# Fitting an antibody to the bacterial UPF0434 protein GX714_00195

Greasy side chains gain from being hidden from water, while charged ones pay for it unless they find a partner. The target, UPF0434 protein GX714_00195, offers both kinds at one site made of helices and loops, and an antibody Fv must accommodate them together. All structures and binding outcomes here are computed rather than measured, and they may be mistaken.

Target sequence: MLNEELLAILACPACKSKVELVADRWLVCQNAECRRKYPIRDEIPIMLVEEGTKYIDVSPEDIAGMEP

Starting antibody: VH: EVQLLESGGGLVQPGGSLRLSCAASGFTFSSHIMSWVRQAPGKGLEWVSSISDDGSSTYYADSVKGRFTISRDNSKNTLYLQMNSLRAEDTAVYYCAREEKFVAGGPAEDPVWGQGTTVTVSS VL: QAVLTQPASLSASPGASASLTCTLRSGISVNRNMIYWYQQKPGSPPQYLLRYFSDYIKQQGSGVPSRFSGSKDASANAGILLISGLQSEDEADYYCMIEDNTADVFGGGTKLTVL

Co-folded model of the target and the binder:
């Protein structure tokens, strides 16, 4: 489970921008030009550029309902 | 092996311009945030600029905003720093660096630095 | 007010331990920052040593001896680089760094002398 202190240090590995926790299962890059989302699997955020690239075209609203 | 090799340094007069290059090899360049860090003679390290993996986001230290431009060409695995309106205080060794963010759930990678290229701005 | 403050110099004997501090400015909590450490020997580029957020979230640089370790002193609002079993080759400048939003911020560096 991600705590507030860990969340404070997370940044998008592609663009350096802040990420936001969505639905307790996704870290969503806040840079509108980047649009990457990173799944949290087994309580571990998968913050790899290659992984985040898979979800560029999924809206933040739609990502909330997706299985990570 | 990850390697970063800077070039383009030299002697320039105040108000002049230089363009630095950094050739990258041994990793997927287009997947990494890159940066420039400088060190004035006898002084400490100063972050200059960073650029996102595709170049769409750029960040600058206040001391260089409006004068320096970071860019990259992912087809050539090359990072650039265009330096305009150079001042004596820009005299430094300029290092190219691959930044590494915290990554949980994946292999941890080291930040990597090049050997540096020297810029001297002399009046 | 510098964001990161390091003492300018520190001396220690071979075989002893050195504790290098990196104090964050008031208003920036060490507990919410990953502290990066770099070593620089004369005439060479800086070399990454390690980064430390907590005992569970940390990373040792490739090839960096285990006698180098990171910690924090929350009461002093400081990151700490501990070098145990000091060797003459550890004589170098040491820099701390944090990521402050989108900027990287370095401390002023500590010159460690082993004598």
């Amino acid at each position: 489970m991600l705590n507030e202190e860990l969340l404070a240090i997370l940044a998008c590995p592609a663009c350096k921008s802040k990420v936001e926790l969505v639905a307790d299962r996704w870290l969503v890059c806040q840079n509108a030009e980047c649009r990457r989302k990173y799944p949290i699997r087994d309580e571990i955020p998968i913050m790899l550029v290659e992984e985040g690239t898979k979800y560029i075209d999924v809206s933040p609203e739609d990502i909330a309902g997706m299985e990570p | 092996e990850v390697q970063l090799l800077e070039s383009g340094g030299g002697l320039v007069q105040p108000g002049g311009s230089l363009r630095l290059s950094c050739a990258a090899s041994g990793f997927t360049f287009s997947s990494h945030i890159m940066s420039w860090v400088r060190q004035a003679p006898g002084k400490g390290l100063e972050w200059v600029s960073s650029i996102s993996d595709d170049g769409s986001s750029t960040y600058y230290a206040d001391s260089v905003k409006g004068r320096f431009t970071i860019s990259r060409d992912n087809s050539k695995n090359t990072l650039y720093l265009q330096m305009n309106s150079l001042r004596a205080e820009d005299t430094a060794v300029y290092y190219c660096a691959r930044e590494e963010k915290f990554v949980a759930g994946g292999p941890a990678e080291d930040p990597v630095w090049g050997q540096g290229t020297t810029v001297t701005v002399s009046s | 007010q510098a964001v990161l403050t390091q003492p300018a110099s520190l001396s220690a004997s071979p075989g002893a331990s050195a504790s290098l501090t990196c104090t964050l400015r008031s208003g920036i909590s060490v507990n919410r920052n990953m502290i990066y450490w770099y070593q620089q020997k004369p005439g060479s580029p800086p070399q990454y040593l390690l980064r430390y957020f907590s005992d569970y979230i940390k990373q040792q640089g490739s090839g960096v001896p285990s006698r180098f370790s990171g910690s924090k002193d929350a009461s002093a609002n400081a990151g700490i680089l501990l070098i145990s079993g000091l060797q003459s080759e550890d004589e170098a400048d040491y820099y701390c760094m944090i990521e402050d939003n989108t900027a990287d911020v370095f401390g002023g560096g500590t010159k460690l002398t082993v004598l």

Numbering runs sequentially along each chain. Residues labelled heavy-chain or light-chain are the antibody's, and all other numbered residues are the target's.

## Round 1

Does tyrosine in place of light-chain Phe53 enhance binding? No, predicted binding is essentially unaltered, so the starting design stays. Tyrosine keeps the contacts with Glu5 and Ile9 and hydrogen-bonds to the Glu5 backbone. Losing Leu6, along with the salt bridge from light-chain Arg32 to Glu4, may offset that gain.

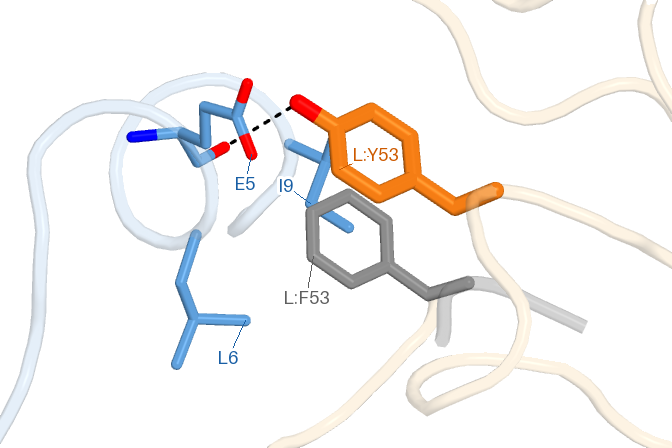
Tyrosine (orange) in place of light-chain Phe53 (gray), with target Glu5, Leu6 and Ile9 (blue). In every panel, a dashed line is a polar contact in that particular model; only those that persist from model to model count as bonds in the text.

## Round 2

How do isoleucine in place of heavy-chain Gly105 and methionine in place of light-chain Asn31 rate? Neutral for predicted binding, and neither is kept. Isoleucine settles against Ile44 and Ile46, methionine only grazes Glu5, and the Glu4 salt bridge disappears. Extra packing need not improve a design.

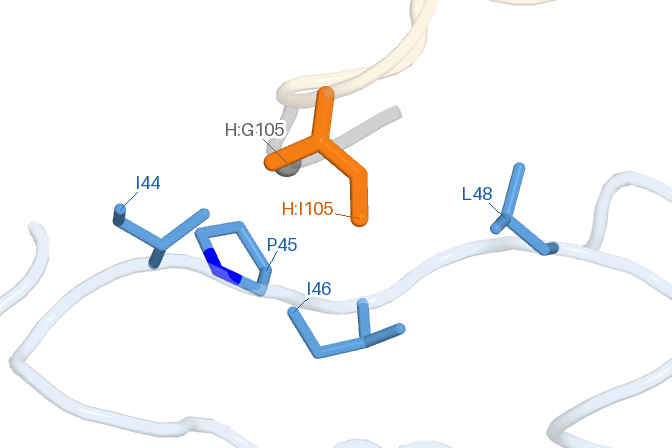
Isoleucine in place of heavy-chain Gly105, with target Ile44, Pro45 and Ile46.

## Round 3

If built, would a variant with valine in place of heavy-chain Ala104 beat the best design so far? Probably not; they are predicted to be even, so alanine stays. Both side chains rest on Pro45, and the larger finds no new partner.

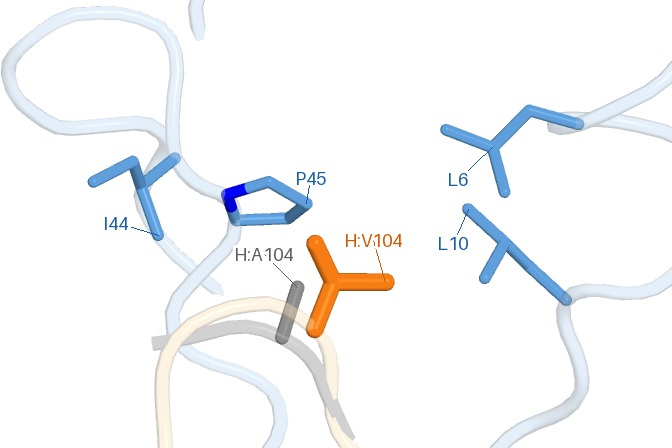
Valine in place of heavy-chain Ala104, with target Leu10, Ile44 and Pro45.

## Round 4

Is isoleucine in place of heavy-chain Lys101 positive, negative or null for affinity? Positive, by prediction, and it is carried forward. The lysine lies against Pro13 and Lys16, putting two positive charges close together. Isoleucine contacts Ala11 instead, while heavy-chain Glu99 packs against its salt-bridge partner Lys16. Relief of repulsion is a plausible explanation.

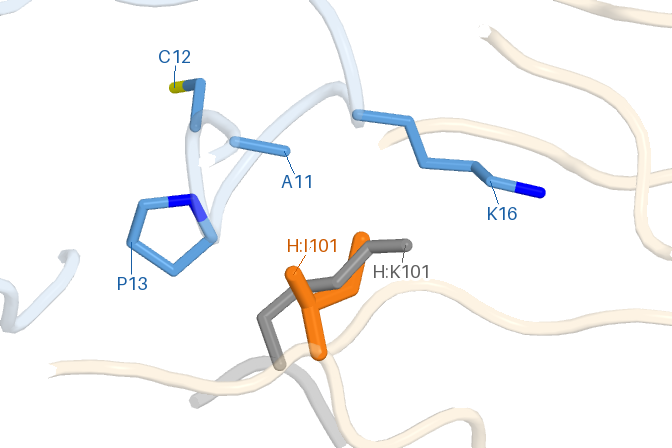
Isoleucine in place of heavy-chain Lys101, with target Ala11, Pro13 and Lys16.

## Round 5

What should we expect from tryptophan in place of heavy-chain Ser50? Predicted binding is impaired, so serine stays. A hydrogen bond to Lys16 gives way to ring contacts with Cys15 and Lys16, and heavy-chain Tyr59 loses its bond to the Cys15 backbone. The bulky ring probably crowds its neighbors.

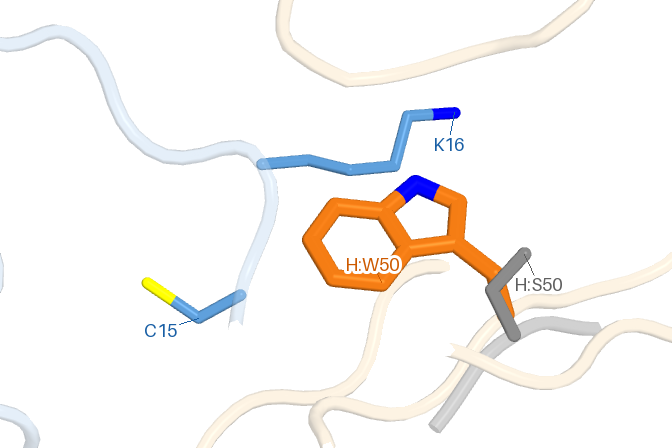
Tryptophan in place of heavy-chain Ser50, with target Cys15 and Lys16.

## Round 6

Does phenylalanine in place of heavy-chain Ile33 change the antibody's hold? Yes, the modelled hold is greatly reduced, and the swap is dropped. Isoleucine fits against the loop from Pro13 to Lys16. A ring may be too large there, but the variant cannot be placed reliably, so no contacts confirm this.

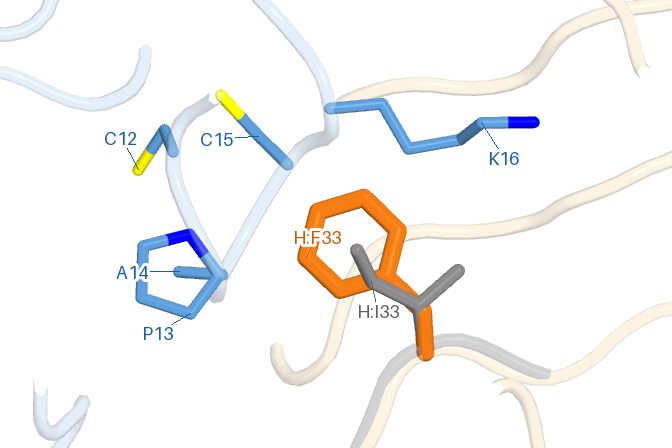
Phenylalanine in place of heavy-chain Ile33, overlaid on the earlier pose, with target Cys12 through Lys16.

## Round 7

Is binding enhanced by aspartate, phenylalanine, serine and valine in place of heavy-chain Ser50, Asp53, Tyr59 and Gly105, respectively? No, predicted binding is diminished, and none is kept. Aspartate pairs with Lys16, valine meets Ile44, and phenylalanine trades a salt bridge to Arg36 for packing on Arg36 and Val49. Serine gives up the tyrosine's contacts with Cys15 and Lys16, a possible cost that these combined swaps cannot isolate.

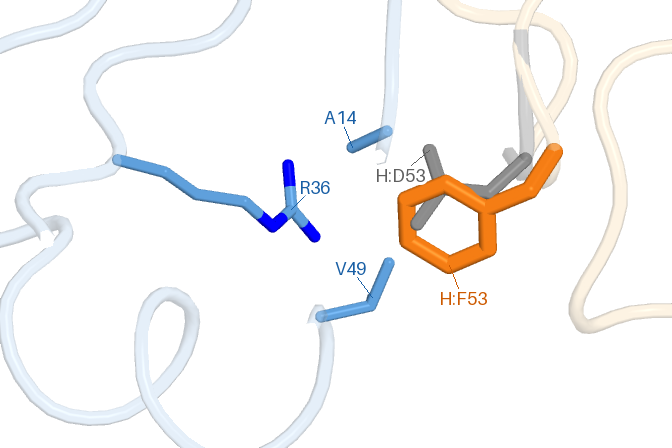
Phenylalanine in place of heavy-chain Asp53, with target Ala14, Arg36 and Val49.

## Round 8

How does glutamine in place of light-chain Asp104 rate? Neutral for predicted binding, so aspartate stays. Its salt bridge to Lys16 vanishes in the variant, but light-chain Glu99 forms another, which may compensate.

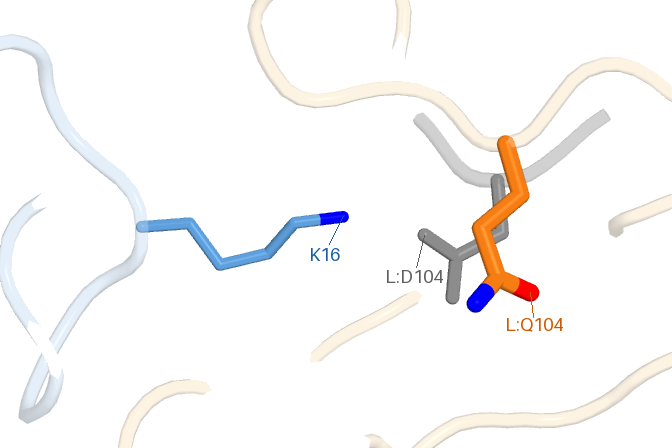
Glutamine in place of light-chain Asp104, with target Lys16.

## Round 9

Would isoleucine in place of heavy-chain Asp53, with tyrosine in place of heavy-chain Gly106, beat the best design so far? Yes, by a large predicted margin, and both are carried forward. Isoleucine gives up the Arg36 salt bridge, keeps the backbone hydrogen bond with Ala14 and reaches Val49. Tyrosine covers Leu48, which glycine hardly meets. Burying these adjacent hydrophobic residues probably helps, though neither swap is tested alone.

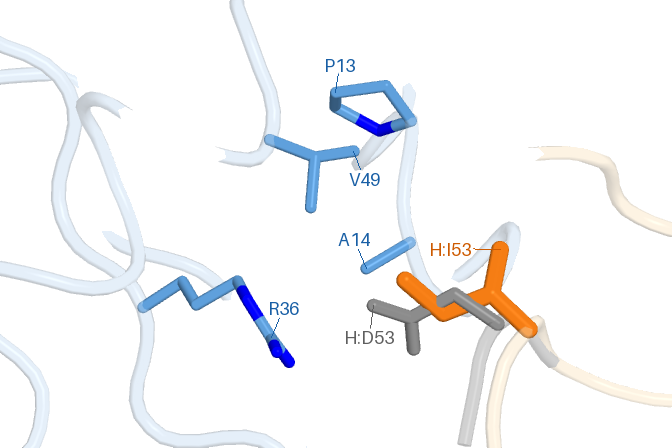
Isoleucine in place of heavy-chain Asp53, with target Ala14, Arg36 and Val49.

## Round 10

Are glutamate in place of heavy-chain Ser50 and leucine in place of heavy-chain Ser52 positive, negative or null? Strongly negative for predicted affinity, so both serines stay. Glutamate gains a salt bridge to Lys16 and leucine still touches Cys15, but hydrogen bonds from heavy-chain Ile53 to Ala14 and heavy-chain Ser57 to Asn31 break. The larger side chains may push the loops apart.

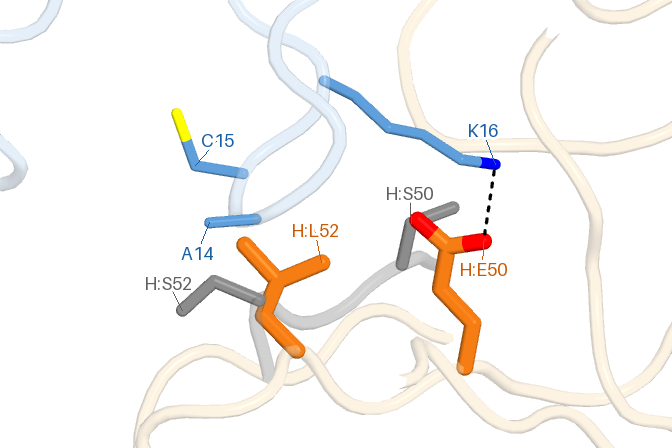
Glutamate and leucine in place of heavy-chain Ser50 and Ser52, with target Ala14, Cys15 and Lys16.

## Round 11

What should we expect from aspartate, lysine and glycine in place of heavy-chain Ile53, Ile101 and Tyr106, plus methionine in place of light-chain Ile57? Predicted binding is severely impaired, and nothing is kept. Packing on Val49 and Leu48 goes, the like charge returns beside Lys16, and heavy-chain Phe102 leaves Ile9 and Leu10. Methionine preserves the Leu6 contact, so undoing rounds 4 and 9 is the likelier cause.

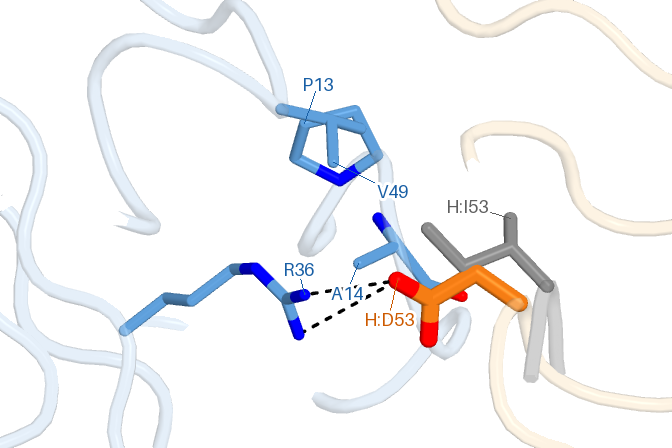
Aspartate in place of heavy-chain Ile53, with target Ala14, Arg36 and Val49.

## Round 12

Does the hold change with proline in place of heavy-chain Ala104, plus leucine, histidine and glutamate in place of light-chain Met34, Phe53 and Thr102? Yes, the modelled hold becomes firmer, and all four are carried forward. Proline reaches beyond Pro45 to Leu10 and Met47, and leucine stays on Ile9. Histidine leaves Leu6 but hydrogen-bonds to the Glu5 backbone. Glutamate keeps the backbone bond to Lys16 and adds a hydrogen bond to Ser17. The Glu4 salt bridge also returns. No single swap can claim the gain.

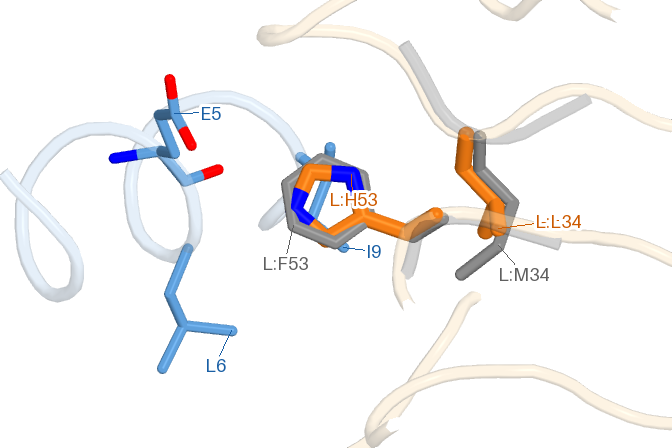
Leucine and histidine in place of light-chain Met34 and Phe53, with target Glu5, Leu6 and Ile9.

## Round 13

Do arginines in place of heavy-chain Ser57 and light-chain Asn101 enhance binding? No, predicted binding is diminished, and both are dropped. The first retains the hydrogen bond to Asn31, but the second brings positive charge near Lys18, and light-chain Glu102 loses Ser17. Repulsion may be responsible.

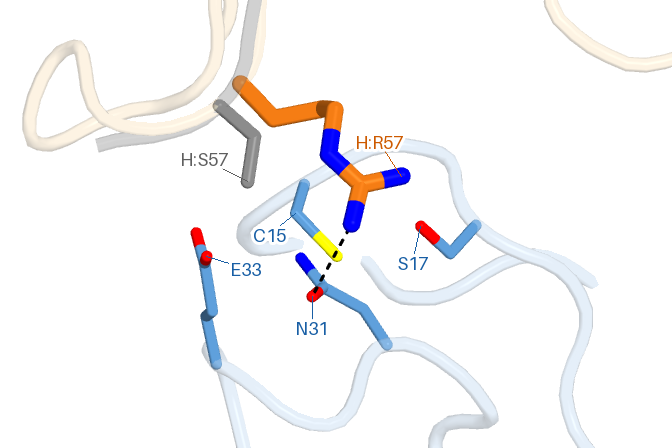
Arginine in place of heavy-chain Ser57, with target Ser17, Asn31 and Glu33.

## Round 14

How do glutamine, aspartate and isoleucine in place of heavy-chain Ile53, Glu99 and Phe102 rate, together with tryptophan in place of light-chain Arg32? Very harmful to predicted binding, so none stays. Glutamine keeps the same partners, while aspartate pairs with Lys16 without packing against it. Isoleucine touches only Ile9, where phenylalanine spans Leu6, Ile9 and Leu10, and tryptophan forfeits the Glu4 salt bridge. Any of these losses could contribute.

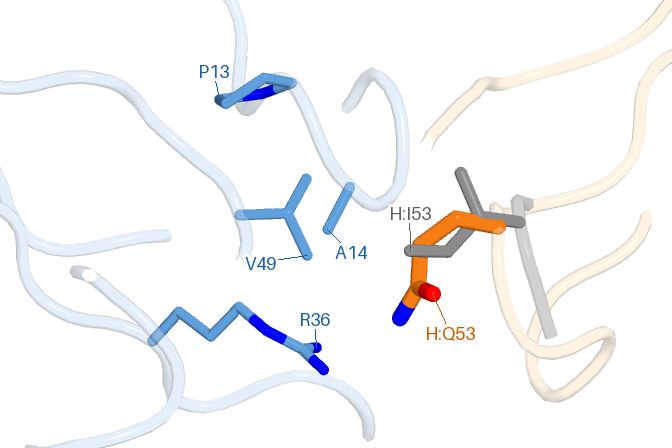
Glutamine in place of heavy-chain Ile53, with target Ala14, Arg36 and Val49.

## Round 15

Would leucine and methionine in place of heavy-chain Ser52 and Tyr106, with lysine and tryptophan in place of light-chain His53 and Glu102, beat the best design so far? Probably not; the variant is predicted to fall far short and is set aside. Leucine stays on Cys15, methionine adds Ile46 and lysine pairs with Glu5. Tryptophan, however, loses the hydrogen bonds to Lys16 and Ser17. The antibody shifts, and heavy-chain hydrogen bonds to Ala14, Lys16 and Asn31 break, suggesting too much bulk around Cys15.

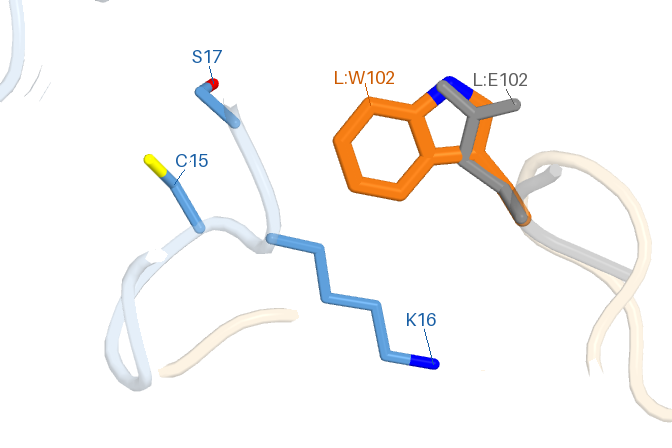
Tryptophan in place of light-chain Glu102, with the earlier antibody overlaid on the new pose beside target Cys15, Lys16 and Ser17.

## Round 16

Are tryptophan, alanine and glycine in place of heavy-chain Tyr59, Pro104 and Tyr106, plus histidine in place of light-chain Arg32, positive, negative or null? Strongly negative for predicted affinity, and all are dropped. Tryptophan lacks tyrosine's hydrogen bonds to Cys15 and Ser17, and histidine loses the Glu4 salt bridge. Alanine and glycine give up contacts with Leu10, Met47 and Leu48, so polar and hydrophobic losses may add up.

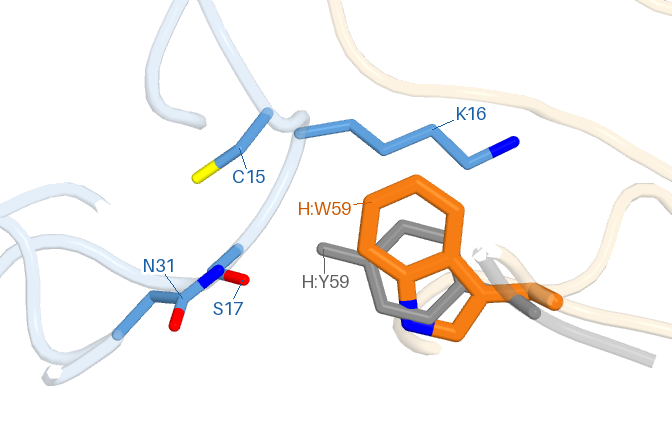
Tryptophan in place of heavy-chain Tyr59, with target Cys15, Lys16 and Ser17.

## Round 17

What should we expect from valine in place of heavy-chain Tyr106 and glutamine in place of light-chain Asn101? Predicted binding is comparable, and neither is adopted. Glutamine, like asparagine, only skims Lys16. Valine scarcely reaches Leu48, which suggests that the tyrosine's packing there is not essential.

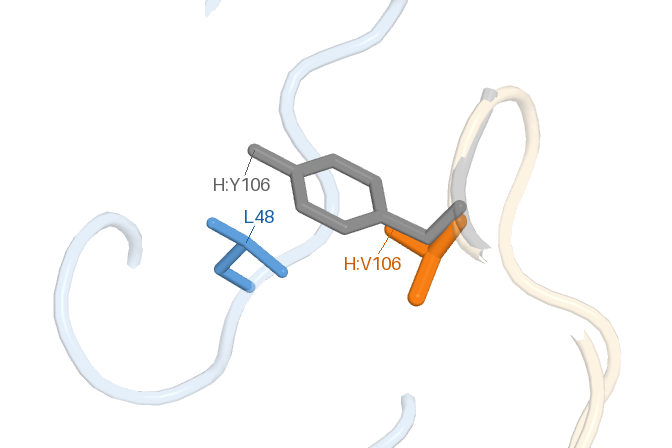
Valine in place of heavy-chain Tyr106, with target Leu48.

## Round 18

Does the hold change with tyrosine, threonine and alanine in place of heavy-chain Ile33, Ser57 and Pro104, plus isoleucine in place of light-chain Leu34? Yes, the modelled hold is greatly reduced, and none is kept. Threonine and isoleucine preserve the contacts with Asn31 and Ile9, but alanine loses Leu10 and Met47. Tyrosine leaves Ala14, and Lys16 loses its hydrogen bonds to heavy-chain Ser50 and light-chain Glu102. As in round 6, a ring may fit poorly against this loop.

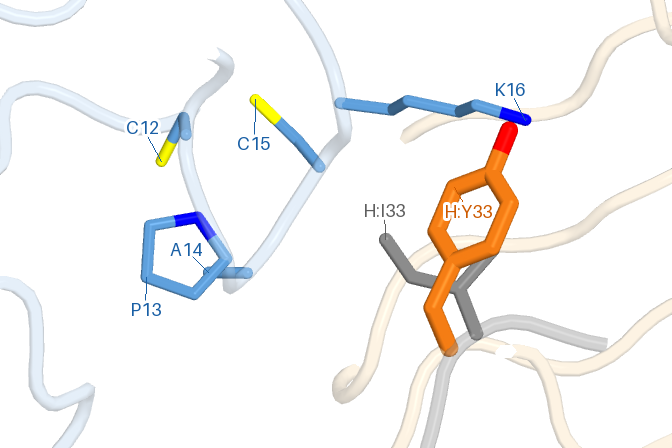
Tyrosine in place of heavy-chain Ile33, with target Cys12 through Lys16.

## What this target wants

The design from round 12 is the best overall, with far better predicted binding than the start. It carries the swaps of rounds 4, 9 and 12.

Final antibody: VH: EVQLLESGGGLVQPGGSLRLSCAASGFTFSSHIMSWVRQAPGKGLEWVSSISIDGSSTYYADSVKGRFTISRDNSKNTLYLQMNSLRAEDTAVYYCAREEIFVPGYPAEDPVWGQGTTVTVSS VL: QAVLTQPASLSASPGASASLTCTLRSGISVNRNLIYWYQQKPGSPPQYLLRYHSDYIKQQGSGVPSRFSGSKDASANAGILLISGLQSEDEADYYCMIEDNEADVFGGGTKLTVL

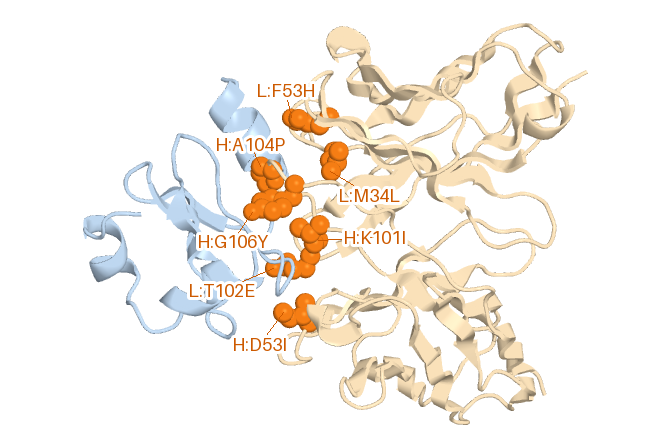
The final complex, with the target pale blue, the antibody pale orange and side chains that differ from the start as orange spheres.

Around Lys16, the predictions favor acidic and hydrogen-bonding partners: heavy-chain Ser50, Tyr59 and Glu99, and light-chain Glu102 and Asp104, although the last appears replaceable. Nearby, they prefer uncharged, aliphatic side chains at heavy-chain positions 33 and 101.

On the hydrophobic surface, they favor heavy-chain Ile53 against Ala14 and Val49, heavy-chain Phe102 across Leu6, Ile9 and Leu10, and heavy-chain Pro104 against Leu10, Pro45 and Met47. This evidence comes from combined swaps, and heavy-chain position 106 accepts valine as well as tyrosine.

The predictions argue against positive charge near Lys16 or Lys18, aromatic rings at heavy-chain position 33, and enlarging heavy-chain Ser50 or Ser52. They favor adding hydrophobic contact while keeping the hydrogen bonds to the loop from Ala14 to Ser17 intact.